# Mutating a minibinder against a bacterial DUF488 protein

The target is a DUF488 domain-containing protein from bacteria.

Target sequence: MVVCTIGFAKKNLKAFISKLRAADVKKVVDIRLHNTLQLAGYAKKDDLEYVLDLVGIGYEHHPELAPTEEILDGYKKKGISWAEYERLFRALLAERDPLKNSPLARQPGPICILCAEDKPTQCHRRLVAEHFTERVHGVEIRHL

Starting minibinder, 71 residues: QIVMTEELKNLFDDLQKKLLEEFGYNLTFEQFYEEVKEDIRRYPEDFKGLDPDNLTEKQVEDLIEKYLRGD

The predicted pose of the binder on its target:
Amino acid sequence: MVVCTIGFAKKNLKAFISKLRAADVKKVVDIRLHNTLQLAGYAKKDDLEYVLDLVGIGYEHHPELAPTEEILDGYKKKGISWAEYERLFRALLAERDPLKNSPLARQPGPICILCAEDKPTQCHRRLVAEHFTERVHGVEIRHL
Amino acid sequence: QIVMTEELKNLFDDLQKKLLEEFGYNLTFEQFYEEVKEDIRRYPEDFKGLDPDNLTEKQVEDLIEKYLRGD
Repeated sequence: MVVCTIGFAKKNLKAFISKLRAADVKKVVDIRLHNTLQLAGYAKKDDLEYVLDLVGIGYEHHPELAPTEEILDGYKKKGISWAEYERLFRALLAERDPLKNSPLARQPGPICILCAEDKPTQCHRRLVAEHFTERVHGVEIRHL
Repeated sequence: QIVMTEELKNLFDDLQKKLLEEFGYNLTFEQFYEEVKEDIRRYPEDFKGLDPDNLTEKQVEDLIEKYLRGD
């Protein structure tokens, strides 16, 4: 199973779609807590889903793979470290166990986990991709 | 419609810089304000308690902070 990740920061629509198509992505899995609080036009929920549909890519919003408001605000607003955010978010995923009995664990083609950040290194999309490797056999991660 | 206090101007300037630098979007406050009103109408569950025709300055400031803190 191939699990890609992508962020939309610093990518125009052409670059964003080109990366998805080059990786043969079949479904985008949006793990943003709020997929409607985005002013970057193509990344807003309804517009993103429509554009992806036009190029034959599925779209699903999975808030069970997103941080809580408290964890997100702690990092983005109140200055907790990335290390503490990572610890809290990994604990959240372990408690939720979101891939248990989930169709996401059985996708036939490459899926791509979406969030806002340009790089995966300090982004929860990397942690979600790693969670896939812990719960699903034979996962290959590709950060786009 | 909304009187631009210094606090609101500073918050919007931060959002405008972020949008331009991260996403290449150059929005005026008026364009942002119309976009926000449309978002409230389109996604009422995400904007509970807000009336797009009667937004207060504090409500707009709080919304800008949410857009700045997005994931």

The site consists mostly of target loops, including F8 to K10 and a stretch containing T36, L37, Q38, L39, A40 and K44. Nearby target helices supply charged residues such as K45, D46, D47, K76 and K77.

All structures and binding outcomes here are computer predictions, not measurements. Each step mutates the current lead, the best design so far, and mutation positions always refer to the binder.

## Step 1: F to Q at position 23

Q: Is predicted binding tighter or looser after this mutation?

A: Neither, really. Binder F23, in helix 1, rests against target F8, A9 and A40. The polar Q23 keeps only A40, a loss that appears tolerable. The starting design remains the current lead.

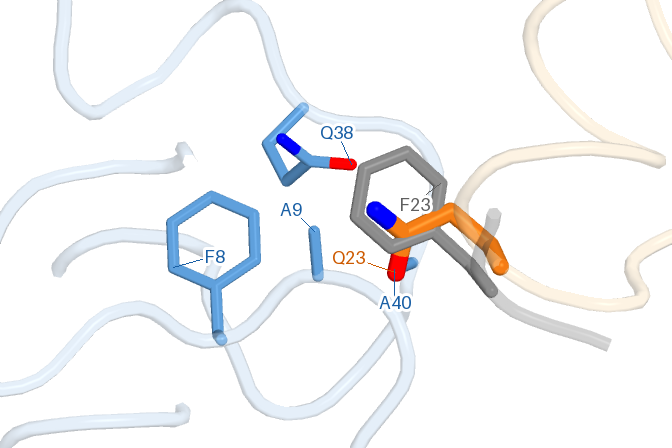
F to Q at position 23, with the old side chain gray, the new one orange and target F8, A9, Q38 and A40 blue. The close-ups each come from a single predicted structure, whose polar contacts are dashed; the text goes by what most predictions agree on, which may be fewer bonds.

## Step 2: F to I at position 23 and R to P at position 42

Q: Is this a gain-of-affinity pair?

A: No, it reduces predicted affinity. Binder F23 meets target F8, A9 and A40, and binder R42 lies near the similarly charged target K44. The variant cannot be placed reliably. Proline may disrupt helix 2, but either mutation could be responsible.

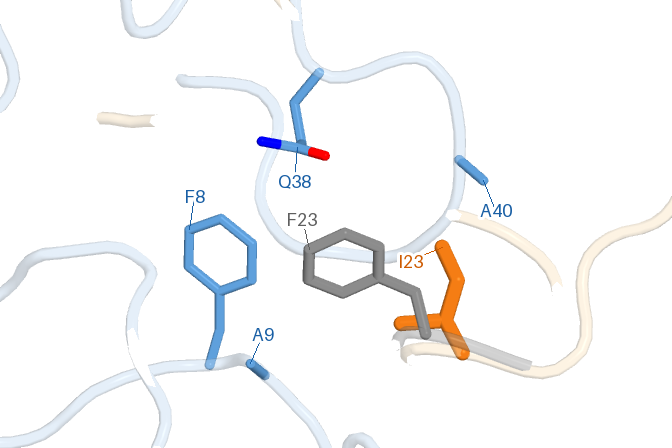
F to I at position 23, with target F8, A9, Q38 and A40.

## Step 3: Y to D at position 43 and D to W at position 71

Q: Which is expected to bind more tightly, this variant or the current lead?

A: The current lead. Its loop residue Y43 hydrogen-bonds to target D46, and its terminal D71 to the backbone of target L33 and A116. The variant's binding geometry is uncertain. Repulsion between aspartates and crowding by tryptophan are both possible causes.

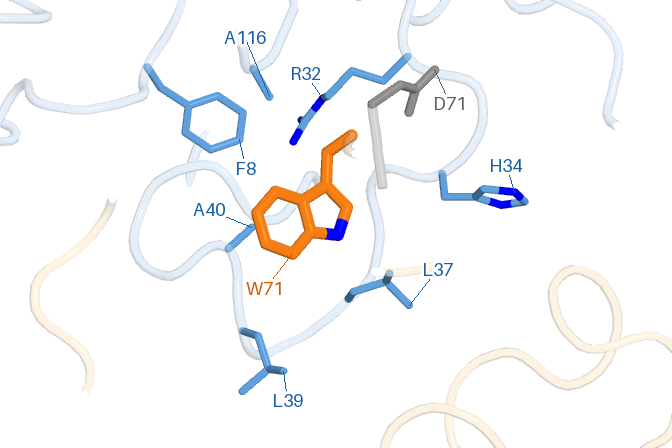
D to W at position 71, with target F8, R32, H34, L37 and A116.

## Step 4: E to D at position 21

Q: Does this mutation bring about stronger binding?

A: No, modelled binding matches the current lead, which stays. Binder E21, in helix 1, only grazes target K10, and the shorter D21 has no consistent partner, so there seems little to lose.

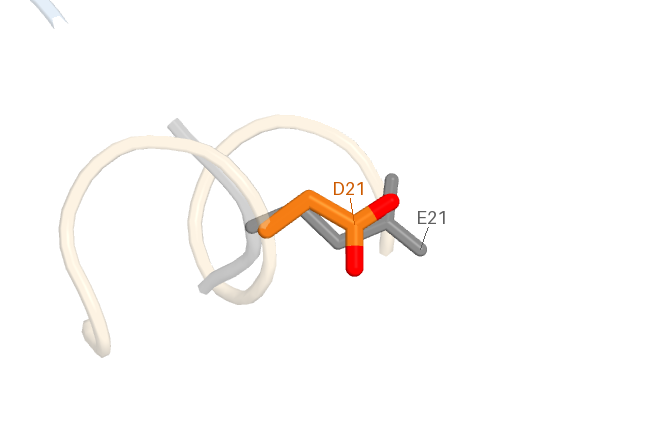
E to D at position 21, with no target residue close enough to draw.

## Step 5: D to T at position 46

Q: What does this mutation do to the predicted strength of the complex?

A: Nothing notable, so it is not kept. The binder's loop residue D46 hydrogen-bonds to target T36, and threonine does too. A small, neutral polar residue apparently serves equally well.

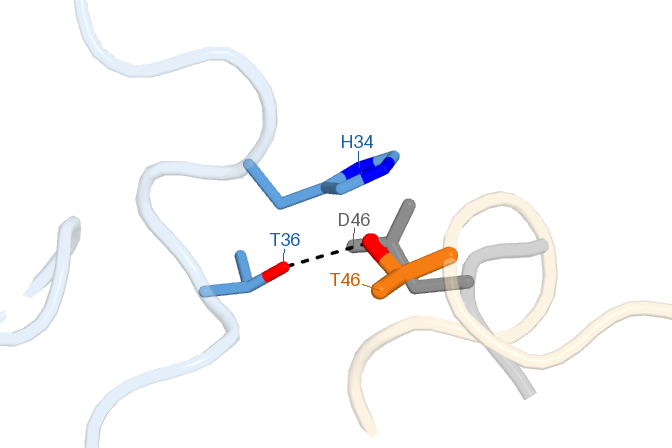
D to T at position 46, with target H34 and T36.

## Step 6: E to H at position 21

Q: What is the computed binding outcome?

A: No meaningful shift. Binder H21 lies more fully against target K10 than E21 does, but the added contact brings no evident benefit, and E21 stays.

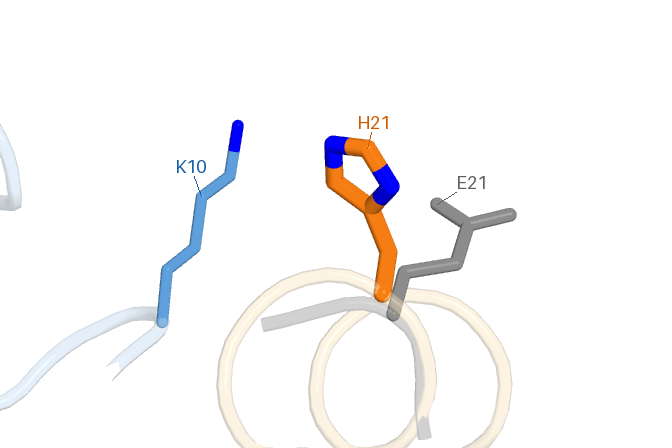
E to H at position 21, with target K10.

## Step 7: D to L at position 71

Q: Tighter or looser predicted binding with leucine at the binder's end?

A: About the same, and D71 stays. Binder D71 contacts target R32, L33 and L72 and hydrogen-bonds to the target backbone, whereas L71 only brushes target Q38, K76 and A116. Elsewhere, binder L27 reaches target L39, which may compensate, although binder K18 and R69 approach target lysines of like charge.

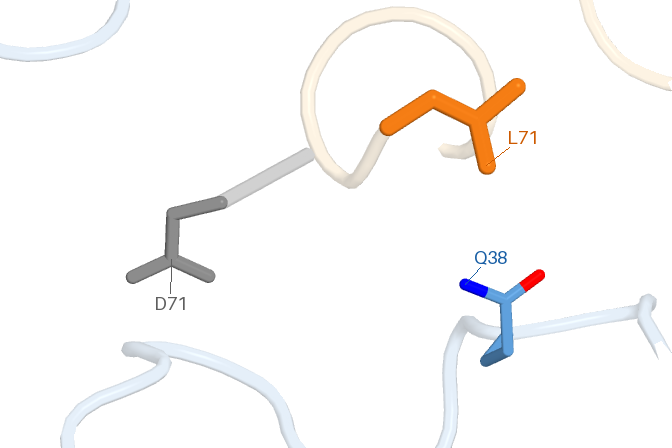
D to L at position 71, with target Q38 and the old binder overlaid on the new pose.

## Step 8: Y to A at position 67 and R to I at position 69

Q: Do these helix 3 mutations raise affinity?

A: No, predicted affinity is unchanged, and neither is kept. Binder position 67 retains target L37 but loses L39. Position 69 adds target L72 to K76 and K77, and binder K66 gains target H34. Losses and gains may cancel.

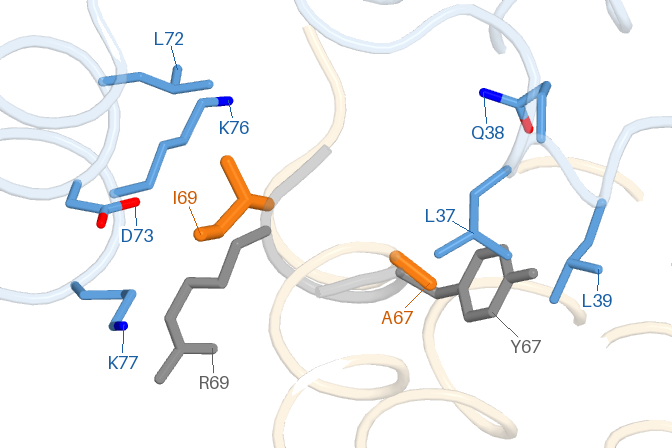
Y to A at position 67 and R to I at position 69, with target L37, L39, L72, K76 and K77.

## Step 9: F to M at position 32 and R to Y at position 69

Q: Compare this variant with the current lead: which is predicted to bind more tightly?

A: The variant, by a wide margin, and it becomes the current lead. In helix 2, binder M32 touches target L39 as F32 does. Binder Y69 lies against target K76 and K77 like R69, but without a positive charge, which plausibly suits lysines better.

Binder V36 also gains target L39, and binder R42 forms a salt bridge with target D47. Binder F23 trades target A40 for Q38, while binder Y25 leaves target L39. This step cannot divide the credit between the mutations.

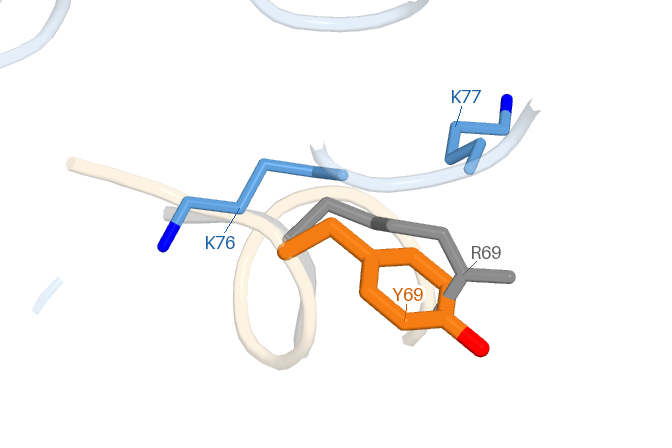
R to Y at position 69, with target K76 and K77.

## Step 10: D to A at position 46

Q: Does alanine here produce stronger binding?

A: No, predicted binding weakens. Binder A46 loses the hydrogen bond to target T36 and scarcely reaches it. Since threonine preserves that bond without penalty in step 5, the bond probably matters more than the charge.

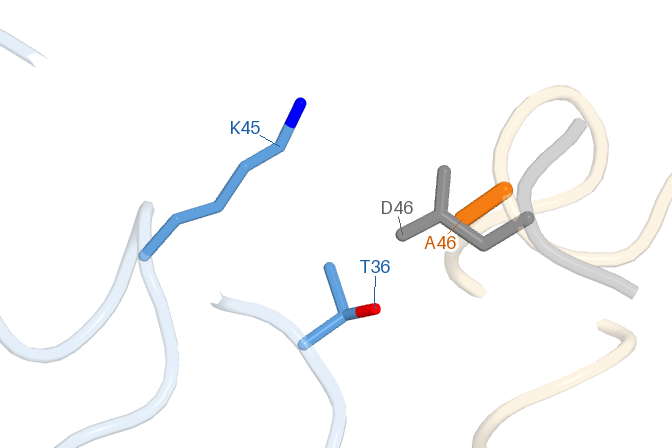
D to A at position 46, with target T36 and K45.

## Step 11: F to Y at position 47 and Y to R at position 69

Q: What does this pair do to the modelled complex?

A: It weakens it greatly. In the current lead, loop residue F47 meets target L37, and Y69 meets target K76 and K77. The variant has no dependable bound arrangement. A hydroxyl beside leucine or a positive charge beside lysines could each be costly.

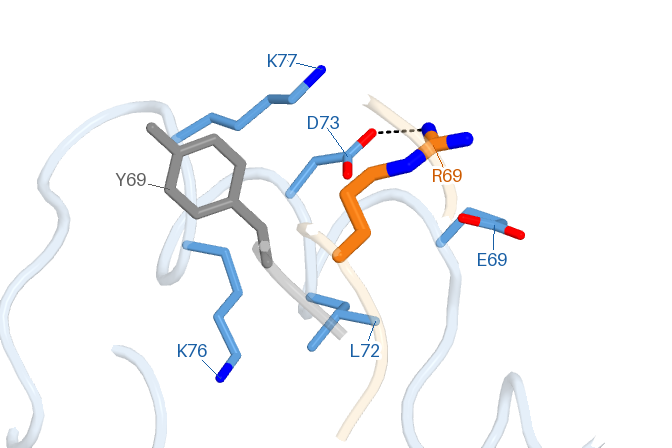
Y to R at position 69, with target E69, L72, D73, K76 and K77.

## Step 12: D to N at position 39

Q: How does predicted binding respond?

A: It improves, and N39 joins the current lead. Binder D39, in helix 2, forms a salt bridge with target K44. N39 instead hydrogen-bonds to K44 and to the backbone of target T36 and Q38. An amide can donate hydrogen bonds as well as accept them, which likely suits this loop. The gain comes despite binder D71 losing target A116 and H124.

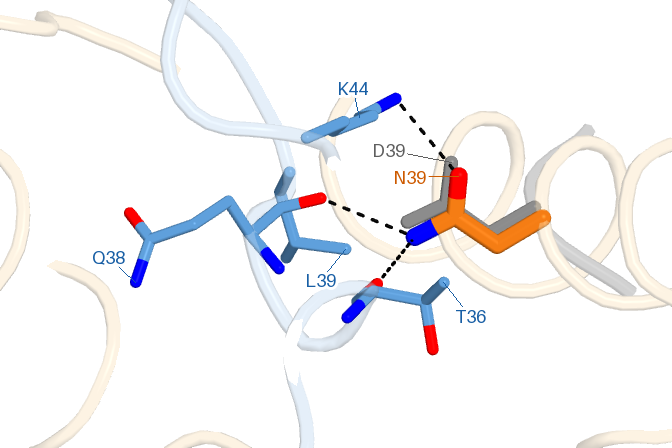
D to N at position 39, with target T36, Q38, L39 and K44.

## Step 13: Y to F at position 25 and N to D at position 39

Q: Tighter or looser binding after these mutations?

A: Looser, by prediction. Binder loop position 25 contacts target A40 and G41 with either ring. Binder D39 regains the salt bridge with target K44 but gives up the backbone hydrogen bonds. Given step 12, that reversal is the likelier cause.

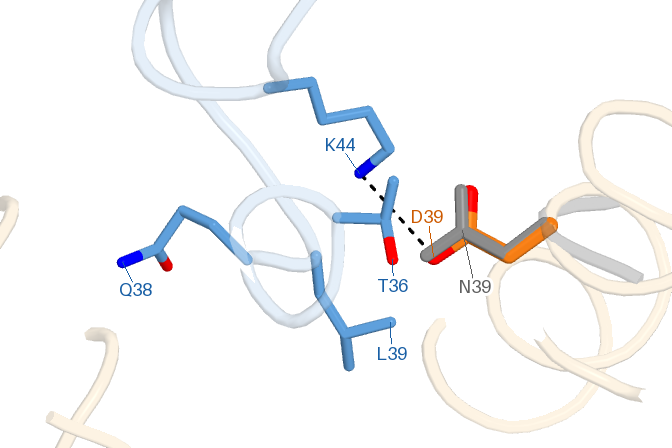
N to D at position 39, with target T36, Q38, L39 and K44.

## Step 14: E to A at position 21 and Y to R at position 67

Q: Are these gain-of-affinity substitutions?

A: No, together they sharply reduce computed affinity. Binder position 21 loses a backbone hydrogen bond with target K10. Binder Y67 covers target L37, Q38 and L39, while R67 loses Q38 but bonds to the L37 backbone. Position 21 tolerates earlier changes, so a charge beside the leucines is the stronger suspect, though it is not tested alone.

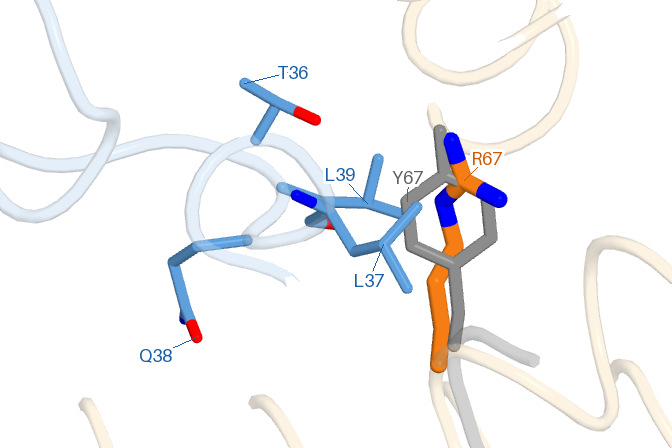
Y to R at position 67, with target T36, L37, Q38 and L39.

## Step 15: F to W at position 23

Q: Which has the tighter predicted binding, the W23 variant or the current lead?

A: The current lead, by far. Binder F23 sits against target F8 and A9, whereas W23 meets target F8, Y42 and A43. Binder L15 gains target L39, but binder M32 loses it, and the bond between binder E21 and target K10 disappears. The larger ring may shift the wider interface.

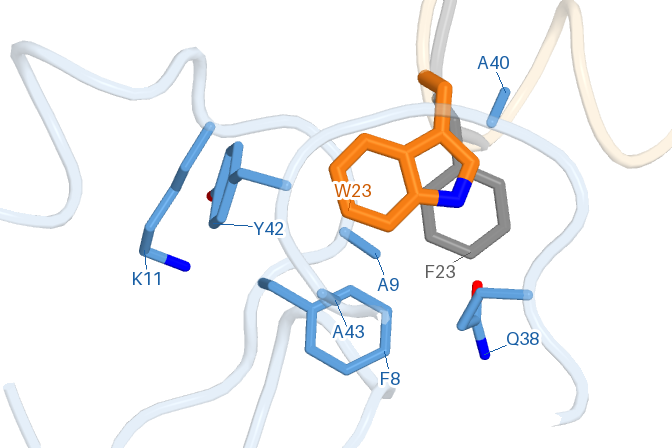
F to W at position 23, with target F8, A9, Y42 and A43.

## Step 16: G to A at position 70

Q: Does this mutation lead to stronger binding?

A: Yes, stronger binding is predicted, and A70 is carried forward. Binder G70, just past helix 3, only skims target L72 and K76, while A70 settles against the hydrophobic target L37. Binder D71 recovers target A116 and H124, and binder D46 gains a salt bridge with target K45. Alanine may both fill space and steady the tail.

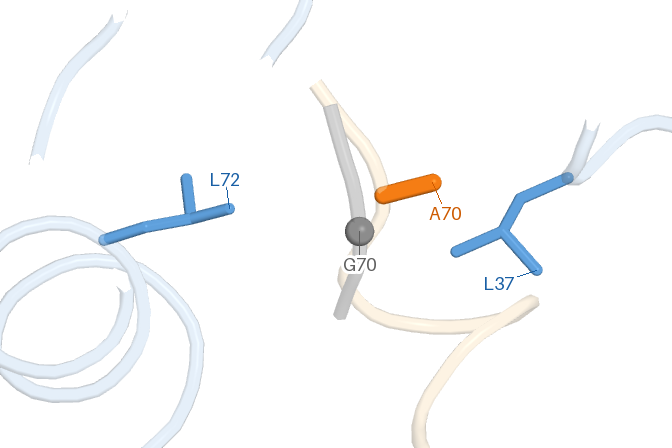
G to A at position 70, with target L37 and L72.

## Step 17: E to K at position 22

Q: What does this charge reversal do to the predicted strength of the complex?

A: It lowers it steeply. Binder E22 pairs backbone to backbone with target K10. In the variant, that hydrogen bond passes to binder F23, and K22 lies near the positive target K76. Binder V36 loses target L39, and binder N39 its bond to target T36. Repulsion may be displacing helix 1.

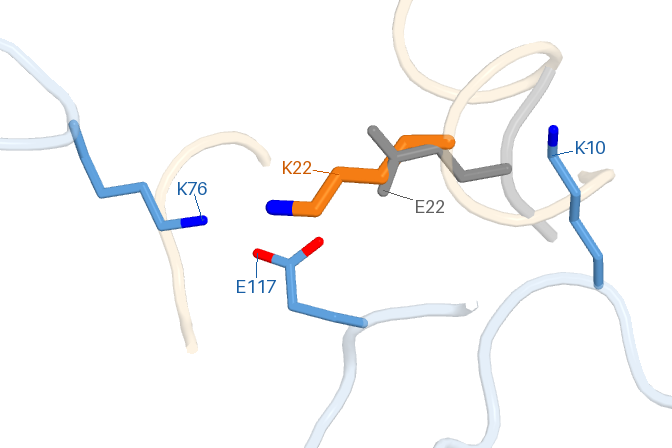
E to K at position 22, with target K10, K76 and E117.

## Step 18: L to P at position 15 and K to L at position 66

Q: What is the expected binding outcome of this pair?

A: A large reduction. Binder L15 has only marginal contact with target L39, while binder K66 lies along target L37 and forms a salt bridge with target E69. The variant's placement is unreliable. Proline may break helix 1, and leucine cannot form the salt bridge, but their effects are not separated.

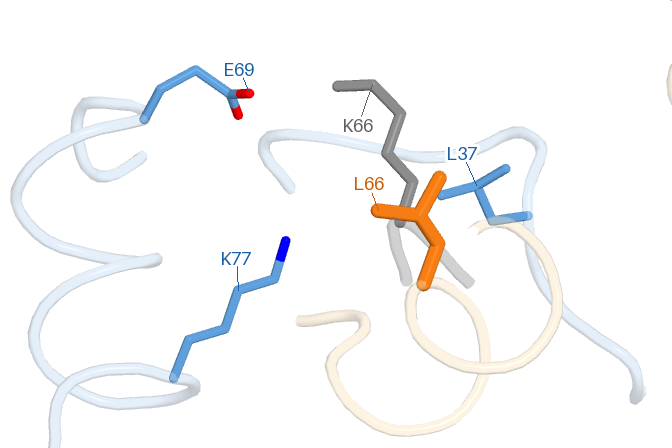
K to L at position 66, with target L37, E69 and K77.

## Step 19: Y to R at position 69

Q: Is modelled binding tighter or looser with this mutation alone?

A: Looser, so Y69 stays. Binder R69 still contacts target K76 and K77 and adds a salt bridge with target D73, but its charge sits close to K77, a plausible penalty. Binder D46 also loses its salt bridge with target K45. This supports a share of the credit for tyrosine in step 9.

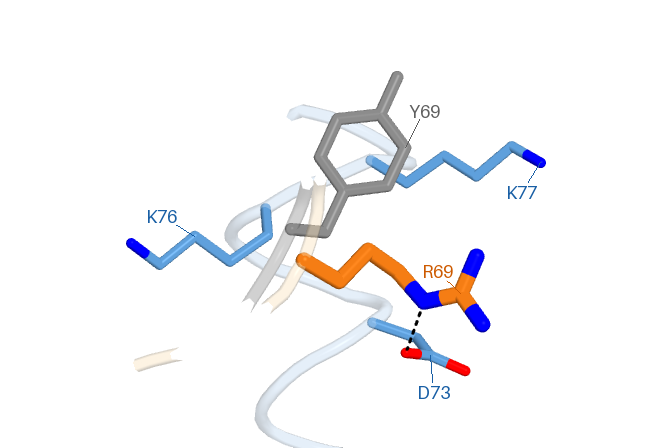
Y to R at position 69, with target D73, K76 and K77.

## The resulting design

The best design combines F to M at position 32, D to N at position 39, R to Y at position 69 and G to A at position 70. Its interface is confidently modelled, and its predicted binding is far better than that of the start.

Final sequence: QIVMTEELKNLFDDLQKKLLEEFGYNLTFEQMYEEVKENIRRYPEDFKGLDPDNLTEKQVEDLIEKYLYAD

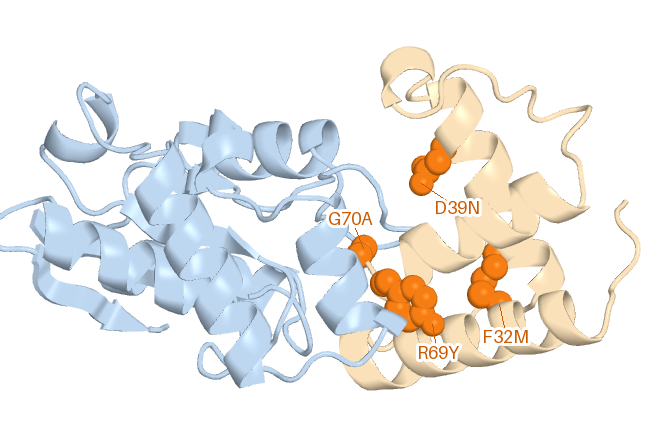
The final complex, with the target pale blue, the binder pale orange and side chains that differ from the start as orange spheres.

## What this target wants from a binder

The predictions favor nonpolar cover for two target leucines. Binder L19, M32, V36 and Y67 surround target L39, while binder F47, K66, Y67 and A70 meet target L37. Alanine is preferred to glycine at position 70, though methionine at 32 is never tested alone.

Around that core, they favor an amide at binder position 39 to bond with the target backbone, a hydrogen-bonding side chain at 46 for target T36, and tyrosine over arginine at 69, beside target K76 and K77. Position 23 accepts phenylalanine or, in the starting design, glutamine.

They disfavor tryptophan at 23, lysine at 22 and alanine at 46. Prolines in helices, arginine at 67 and replacing binder Y43, F47 or K66 also look risky, although that evidence comes only from paired mutations.